User: My starting design is an 86-residue minibinder against cytidine deaminase from the Terrabacteria group.

Target: MTREELIEEAFKAMENSYAPYSNFHVGAAVLTKDGKVFWGANIENASFGATNCGERSAIFAAYSNGYRKETIEALAIVSDGDRIAAPCGICRQVLSELITGDTPIYLSNRKDEMDTCMNELLPYQFTTEDVCR

Starting design: GEIVERLTREVVEAVEAGDIERALEKFEELMDYYYEEMGYIDPSSEMAFRMGKSGKGSEEQKREILYESAIEMYEDYEEWDYYHNQ

Co-folded model of the target and the binder:
Amino acid sequence: MTREELIEEAFKAMENSYAPYSNFHVGAAVLTKDGKVFWGANIENASFGATNCGERSAIFAAYSNGYRKETIEALAIVSDGDRIAAPCGICRQVLSELITGDTPIYLSNRKDEMDTCMNELLPYQFTTEDVCR
Amino acid sequence: GEIVERLTREVVEAVEAGDIERALEKFEELMDYYYEEMGYIDPSSEMAFRMGKSGKGSEEQKREILYESAIEMYEDYEEWDYYHNQ
Repeated sequence: MTREELIEEAFKAMENSYAPYSNFHVGAAVLTKDGKVFWGANIENASFGATNCGERSAIFAAYSNGYRKETIEALAIVSDGDRIAAPCGICRQVLSELITGDTPIYLSNRKDEMDTCMNELLPYQFTTEDVCR
Repeated sequence: GEIVERLTREVVEAVEAGDIERALEKFEELMDYYYEEMGYIDPSSEMAFRMGKSGKGSEEQKREILYESAIEMYEDYEEWDYYHNQ
């Protein structure tokens, strides 16, 4: 499965978004090394603290199906805003534990794309020894 | 940064003055600067902006969301800037 195909899986997942309060929709797709794809979409709640991110749903689905950090190949996170959205602070903490720091993360809003990884999103959590020889 | 500090202060001042339209204007400027610098935005900031512009919620709720999200953007940007530009 290509990078572009995984991004399209994330946009398909975004169609399941439930965002009546913000009208901001997020989709995510987790690709496993054995070729499985797990979808996630943001699910809002009137109590905004109970809102769940699309990427967190996707990675939790992979883990609930027996996958672990070493078996995650890549992640795509997409949204319908004018600005590319990265994982929120809570989801950055979740992903920093649940995927390897160099696992590719593809971000898109259809107009623009950005490739990143948790090592770039949370650099202050890594020492030079963790990244350099 | 001086720019993100100024924009954040302008959002806070507008919120404290009860000027939701000016708060939204400065919040969008803050989001734009953050995005130009980092290449992405936190979804909570986009959600706060859209909630602030909506016809839903009280003026007080909108001011609170914009205030809290502006502070979070400022702190996140300052931390990012420290580790990438030192």

How does it sit?

Reply: Its second helix and the following loop lie along target R83 to A86, with binder I41 pairing backbone to backbone. The third helix covers target S22 and F24, and the fourth reaches target R92 and Y124. These structures and all the binding effects are computed, not measured, however plausible they seem.

User: Take E28->Y + E46->R + R50->H. Both glutamates form salt bridges with target R83, while binder E46 and R50 touch target F24. Does this design bind better or worse?

Reply: Worse; predicted binding drops. No reliable pose emerges, but removing two acidic partners of target R83 and adding a positive charge nearby may be responsible. The start remains the working design, which changes only when predicted binding improves.

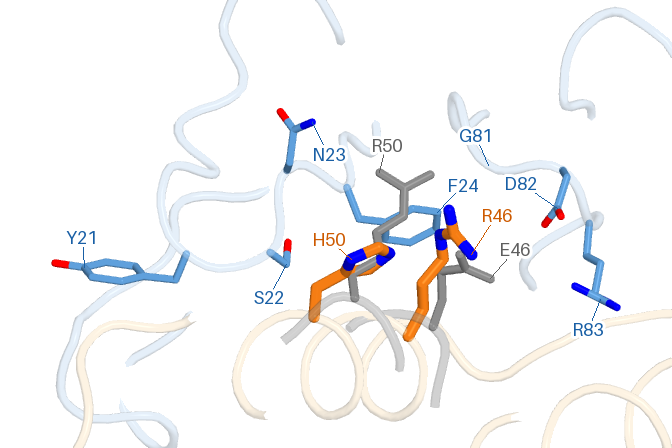
Binder R50->H and E46->R near target F24 and R83, with old side chains gray, new ones orange and target residues blue. The close-ups each come from a single predicted structure, whose polar contacts are dashed; only those that persist from model to model count as bonds in the text.

User: Third-helix M47 touches target S22, F24 and E44. Is M47->I a gain-of-binding substitution?

Reply: No, it is predicted to be neutral. Isoleucine keeps target S22 and F24 but loses E44, suggesting that methionine's longer reach adds little.

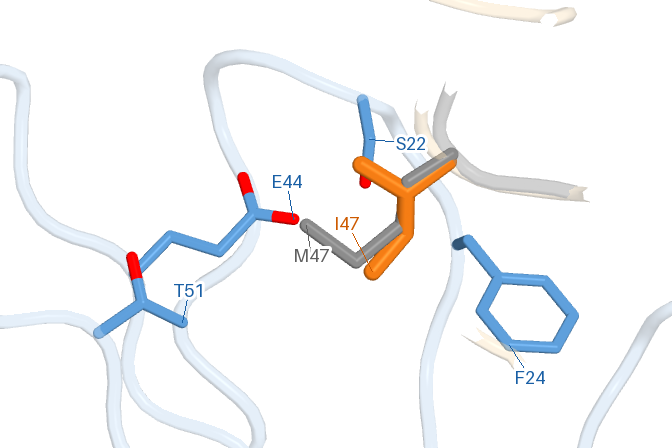
Binder M47->I beside target S22, F24 and E44.

User: Is M47->E, putting an acid against those same residues, deleterious?

Reply: No, it is neutral in the predictions. Glutamate still rests on target S22 and F24, and the like charge of target E44 nearby seems tolerated.

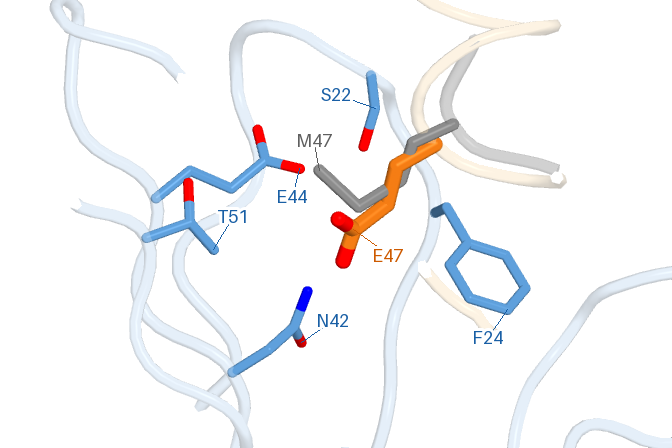
Binder M47->E beside target S22, F24 and E44.

User: Loop residue K56 hydrogen-bonds to the backbone of target P20, and binder Y83 meets target Y124. How does K56->V + Y83->F compare?

Reply: Predicted binding is about the same. Valine loses the bond and only grazes target Y21, while phenylalanine keeps target Y124. Neither that bond nor the binder tyrosine's hydroxyl looks essential.

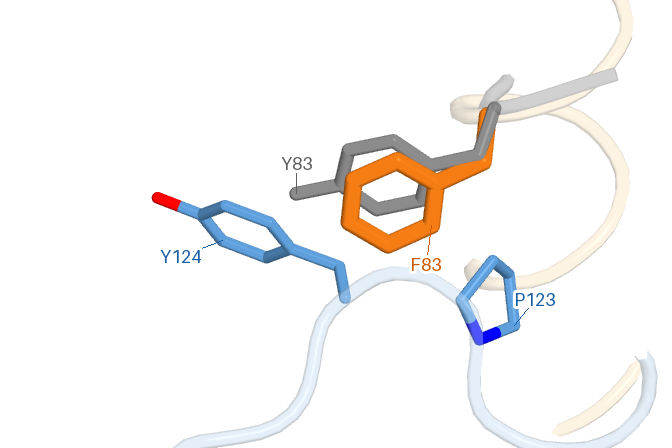
Binder Y83->F beside target P123 and Y124.

User: Does I3->V + M47->Q gain binding? First-helix I3 has no lasting target contact, and M47 sits against target S22, F24 and E44.

Reply: No, modelled binding holds level. Valine makes no lasting contact either, and glutamine retains target S22 and F24. Position 47 appears to accept varied chemistry in this setting.

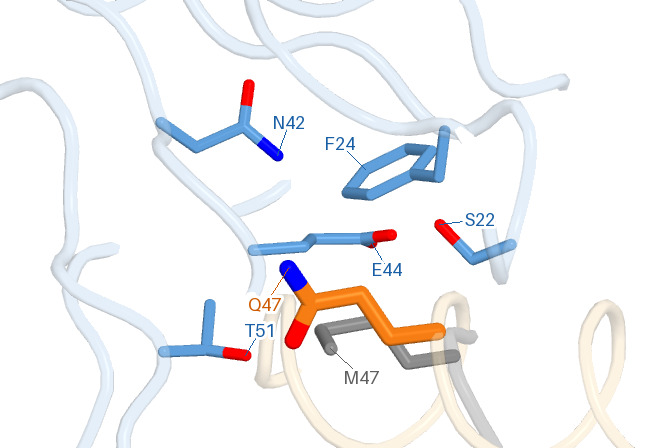
Binder M47->Q near target S22, F24 and E44.

User: Is Y34->R + E46->N + M51->K harmful? Second-helix Y34 brushes target R92, E46 pairs with target R83, and third-helix M51 lies against target S22 and F48.

Reply: Yes, the predicted loss is large. The pose is uncertain, so the new contacts are unknown. Losing a salt bridge while putting charge beside an aromatic ring could explain it, though no substitution is isolated.

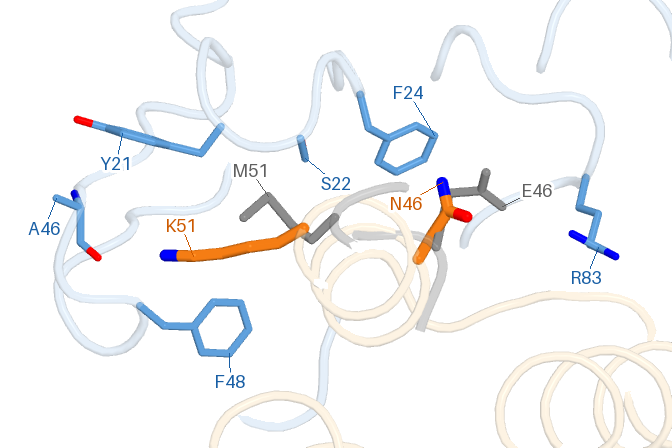
Binder M51->K and E46->N near target F24, F48 and R83.

User: I'm considering Y40->F + I41->M + E46->M. Loop residue Y40 touches target I84, A86, M114 and L121, while I41 and E46 both meet target R83. Better or worse?

Reply: Worse; binding is expected to fall, and there is no dependable pose. The missing charge at binder position 46 is one possible cause, and disturbed loop packing is another.

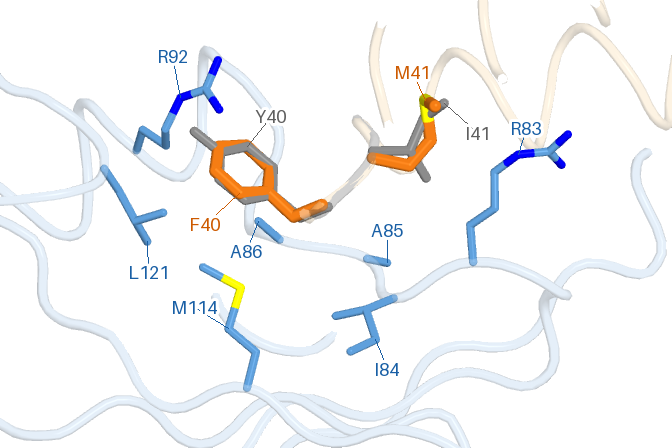
Binder Y40->F and I41->M near target I84, A86, M114 and L121.

User: P43, at the start of the third helix, touches target F24, A85, P87 and C88. Does P43->N count as a gain?

Reply: Yes, a large predicted gain, and this becomes the working design. Asparagine keeps target F24 and hydrogen-bonds to target E55, while its backbone bonds to that of target A86. Proline has neither a polar side chain nor a backbone NH, so the new bonds probably explain the gain. Elsewhere, binder D42 gains a salt bridge with target R92 and binder S54 bonds to the backbone of target Y21, although binder M47 leaves target S22 and F24.

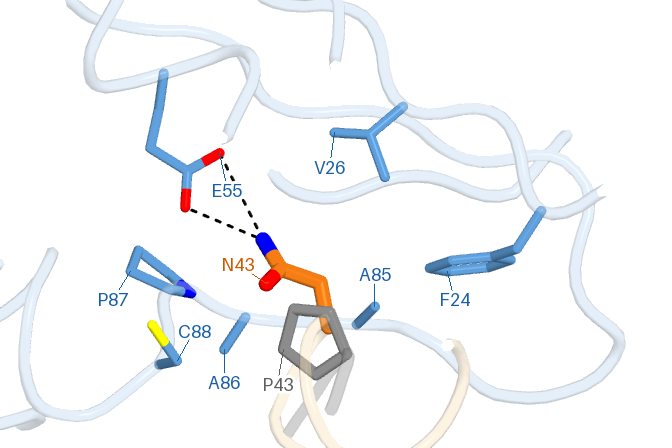
Binder P43->N among target F24, E55 and A86.

User: Is D42->P + G57->L + E79->P deleterious? In the loops, D42 meets target C88 and R92, and G57 skims target F48. Fourth-helix E79 touches target Y124.

Reply: No, it is predicted to be advantageous, and all three carry forward. Leucine settles against target Y21 and A46. The prolines keep target C88 and Y124, though the salt bridge from position 42 goes. Added nonpolar contact and a stiffer loop may both help, but their shares cannot be separated.

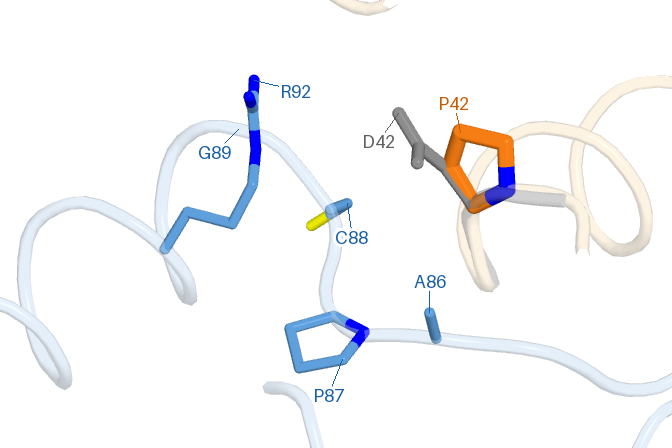
Binder D42->P near target C88 and R92.

User: Third-helix A48 now touches target F48. Does A48->K bind better or worse than the working design?

Reply: Worse; computed binding drops. Lysine still reaches the ring, but binder I65 loses it, and binder E72 loses its bond to the backbone of target G89. A long, charged side chain may crowd this patch.

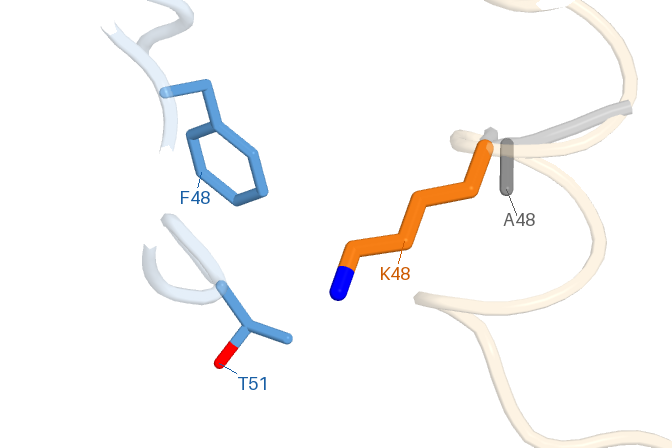
Binder A48->K beside target F48 and T51.

User: Is P42->L + D76->T + P79->A a gain? The prolines touch target C88 and Y124, and fourth-helix D76 forms a salt bridge with target R92.

Reply: No, the prediction is neutral. Leucine keeps target C88, while threonine and alanine hardly reach the target. New contacts, including a hydrogen bond from binder Y40 to target R92, may offset the losses.

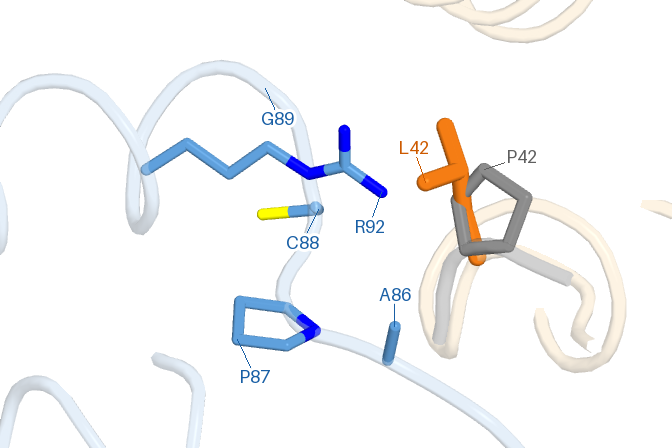
Binder P42->L near target C88 and R92.

User: Does E46->L + Q61->N hurt? E46 contacts target F24 and R83, and fourth-helix Q61 only brushes target A46.

Reply: Yes, it is predicted to hurt. Leucine keeps target F24 but cannot form the salt bridge, while asparagine remains marginal. The lost charge pair is the likelier cause, though binder Y35 and E72 also lose hydrogen bonds.

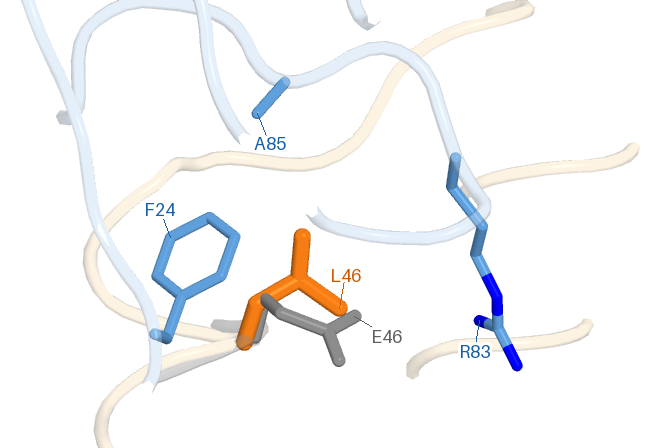
Binder E46->L beside target F24 and R83.

User: How does E46->L + R50->K compare? E46 pairs with target R83, while R50 lies across target S22 and F24 and bonds to the backbone of target N23.

Reply: Predicted binding is weaker. Both replacements preserve the packing, but the salt bridge and hydrogen bond disappear. Covering this surface is apparently not enough without those polar links.

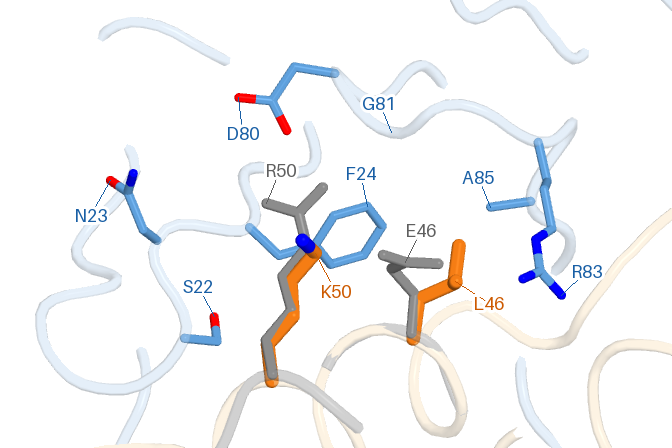
Binder R50->K and E46->L near target N23, F24 and R83.

User: Does I41->Y + R50->I gain binding? I41 pairs with the backbone of target I84 and A86, and R50 bonds to target N23.

Reply: No, it loses heavily in the predictions. The bonds to target I84 and N23 go, as do binder Y35's bond to target I84 and binder E46's salt bridge. The bulky tyrosine may displace the loop, though the arginine's removal could also contribute.

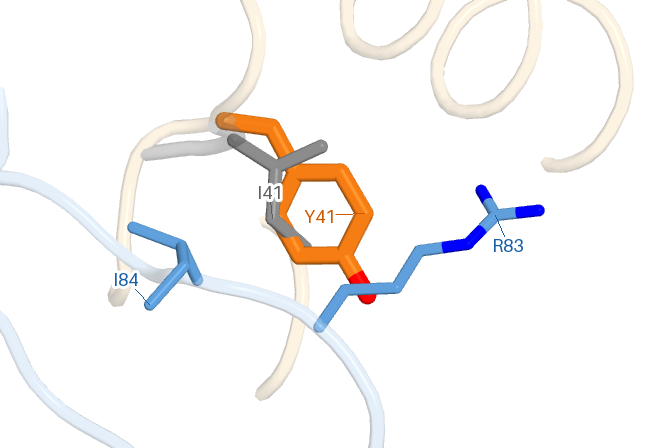
Binder I41->Y beside target R83 and I84.

User: Binder K56 now rests on target Y21. Is K56->R deleterious?

Reply: No, it is expected to be neutral. Arginine touches target P20 as well as Y21, but this similarly long, positive side chain seems to add little.

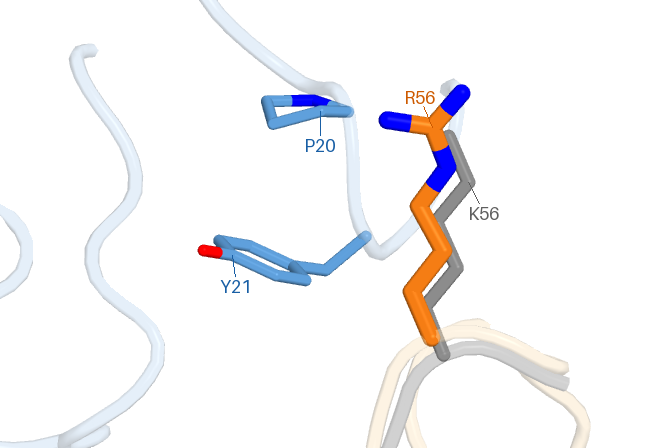
Binder K56->R beside target P20 and Y21.

User: Binder L57 lies against target Y21 and A46. Is L57->E better or worse?

Reply: Worse; modelled binding falls despite new salt bridges elsewhere. Glutamate only grazes target Y21 and loses A46, suggesting that this spot favors a nonpolar side chain.

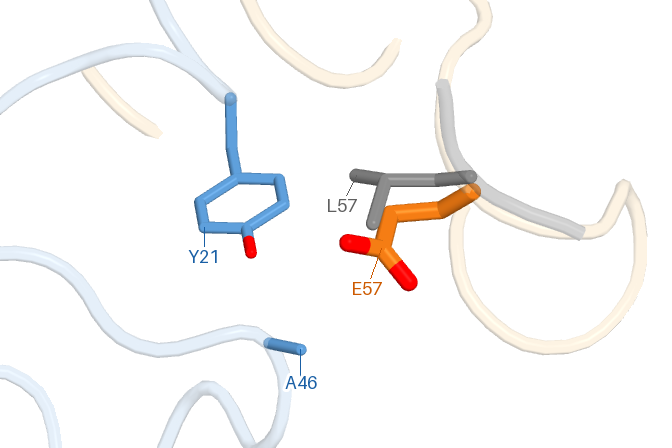
Binder L57->E beside target Y21 and A46.

User: Is E2->P + S69->V a gain-of-binding design? First-helix E2 has no stable target contact, and fourth-helix S69 just reaches target F48.

Reply: Yes, it gains predicted binding, and both substitutions are kept. Valine packs against target F48 as binder A48 loses that contact, and binder E72 settles against target G89. Proline makes no stable contact, so valine's nonpolar surface is the likelier contributor, though it is not tested alone.

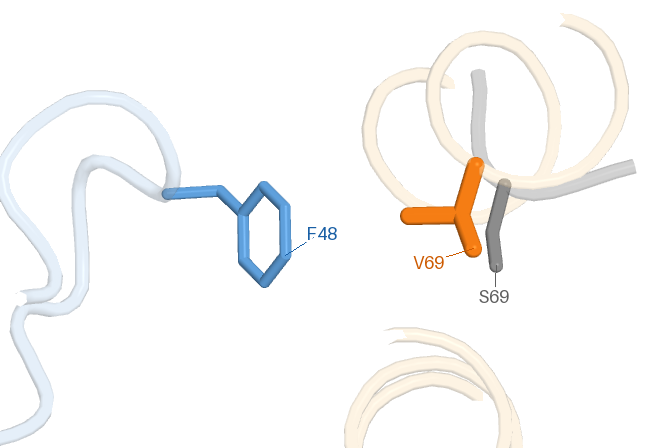
Binder S69->V beside target F48.

User: Which design is best overall?

Reply: The one carrying E2->P + D42->P + P43->N + G57->L + S69->V + E79->P. It is predicted to bind far better than the start, with a confidently modelled interface.

Final design: GPIVERLTREVVEAVEAGDIERALEKFEELMDYYYEEMGYIPNSSEMAFRMGKSGKLSEEQKREILYEVAIEMYEDYEPWDYYHNQ

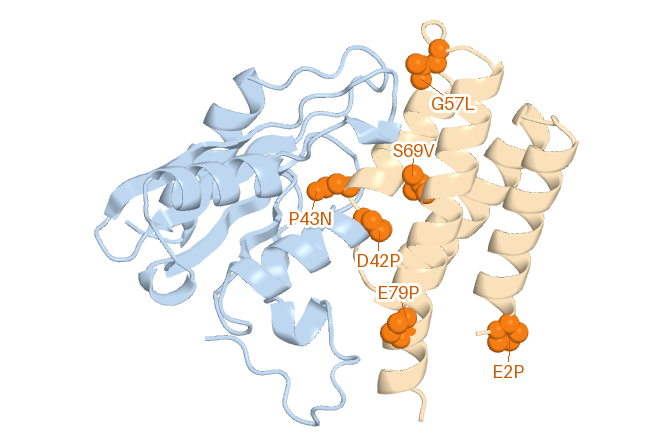
The final complex, with the target pale blue, the binder pale orange and side chains that differ from the start as orange spheres.

User: What does this target want from a binder?

Reply: The predictions favor a hydrogen-bonded center with nonpolar packing around it. The clearest preference is asparagine at binder position 43, reaching target E55 and the backbone of target A86. Beside it, binder I41 supplies backbone pairing, and the rings of binder Y35 and Y40 cover target I84.

They also favor keeping binder E46, an acid facing target R83, and binder R50, which bonds to the backbone of target N23. Every design replacing I41, E46 or R50 loses predicted binding, although none changes one of them alone.

Farther out, they favor nonpolar side chains: binder L57 against target Y21 and A46, and binder M51, I65 and V69 around target F48. Binder positions 42, 47 and 56 appear more forgiving in the settings tried. The predictions argue against lysine at binder position 48, glutamate at 57 and, less certainly, a bulky ring at 41.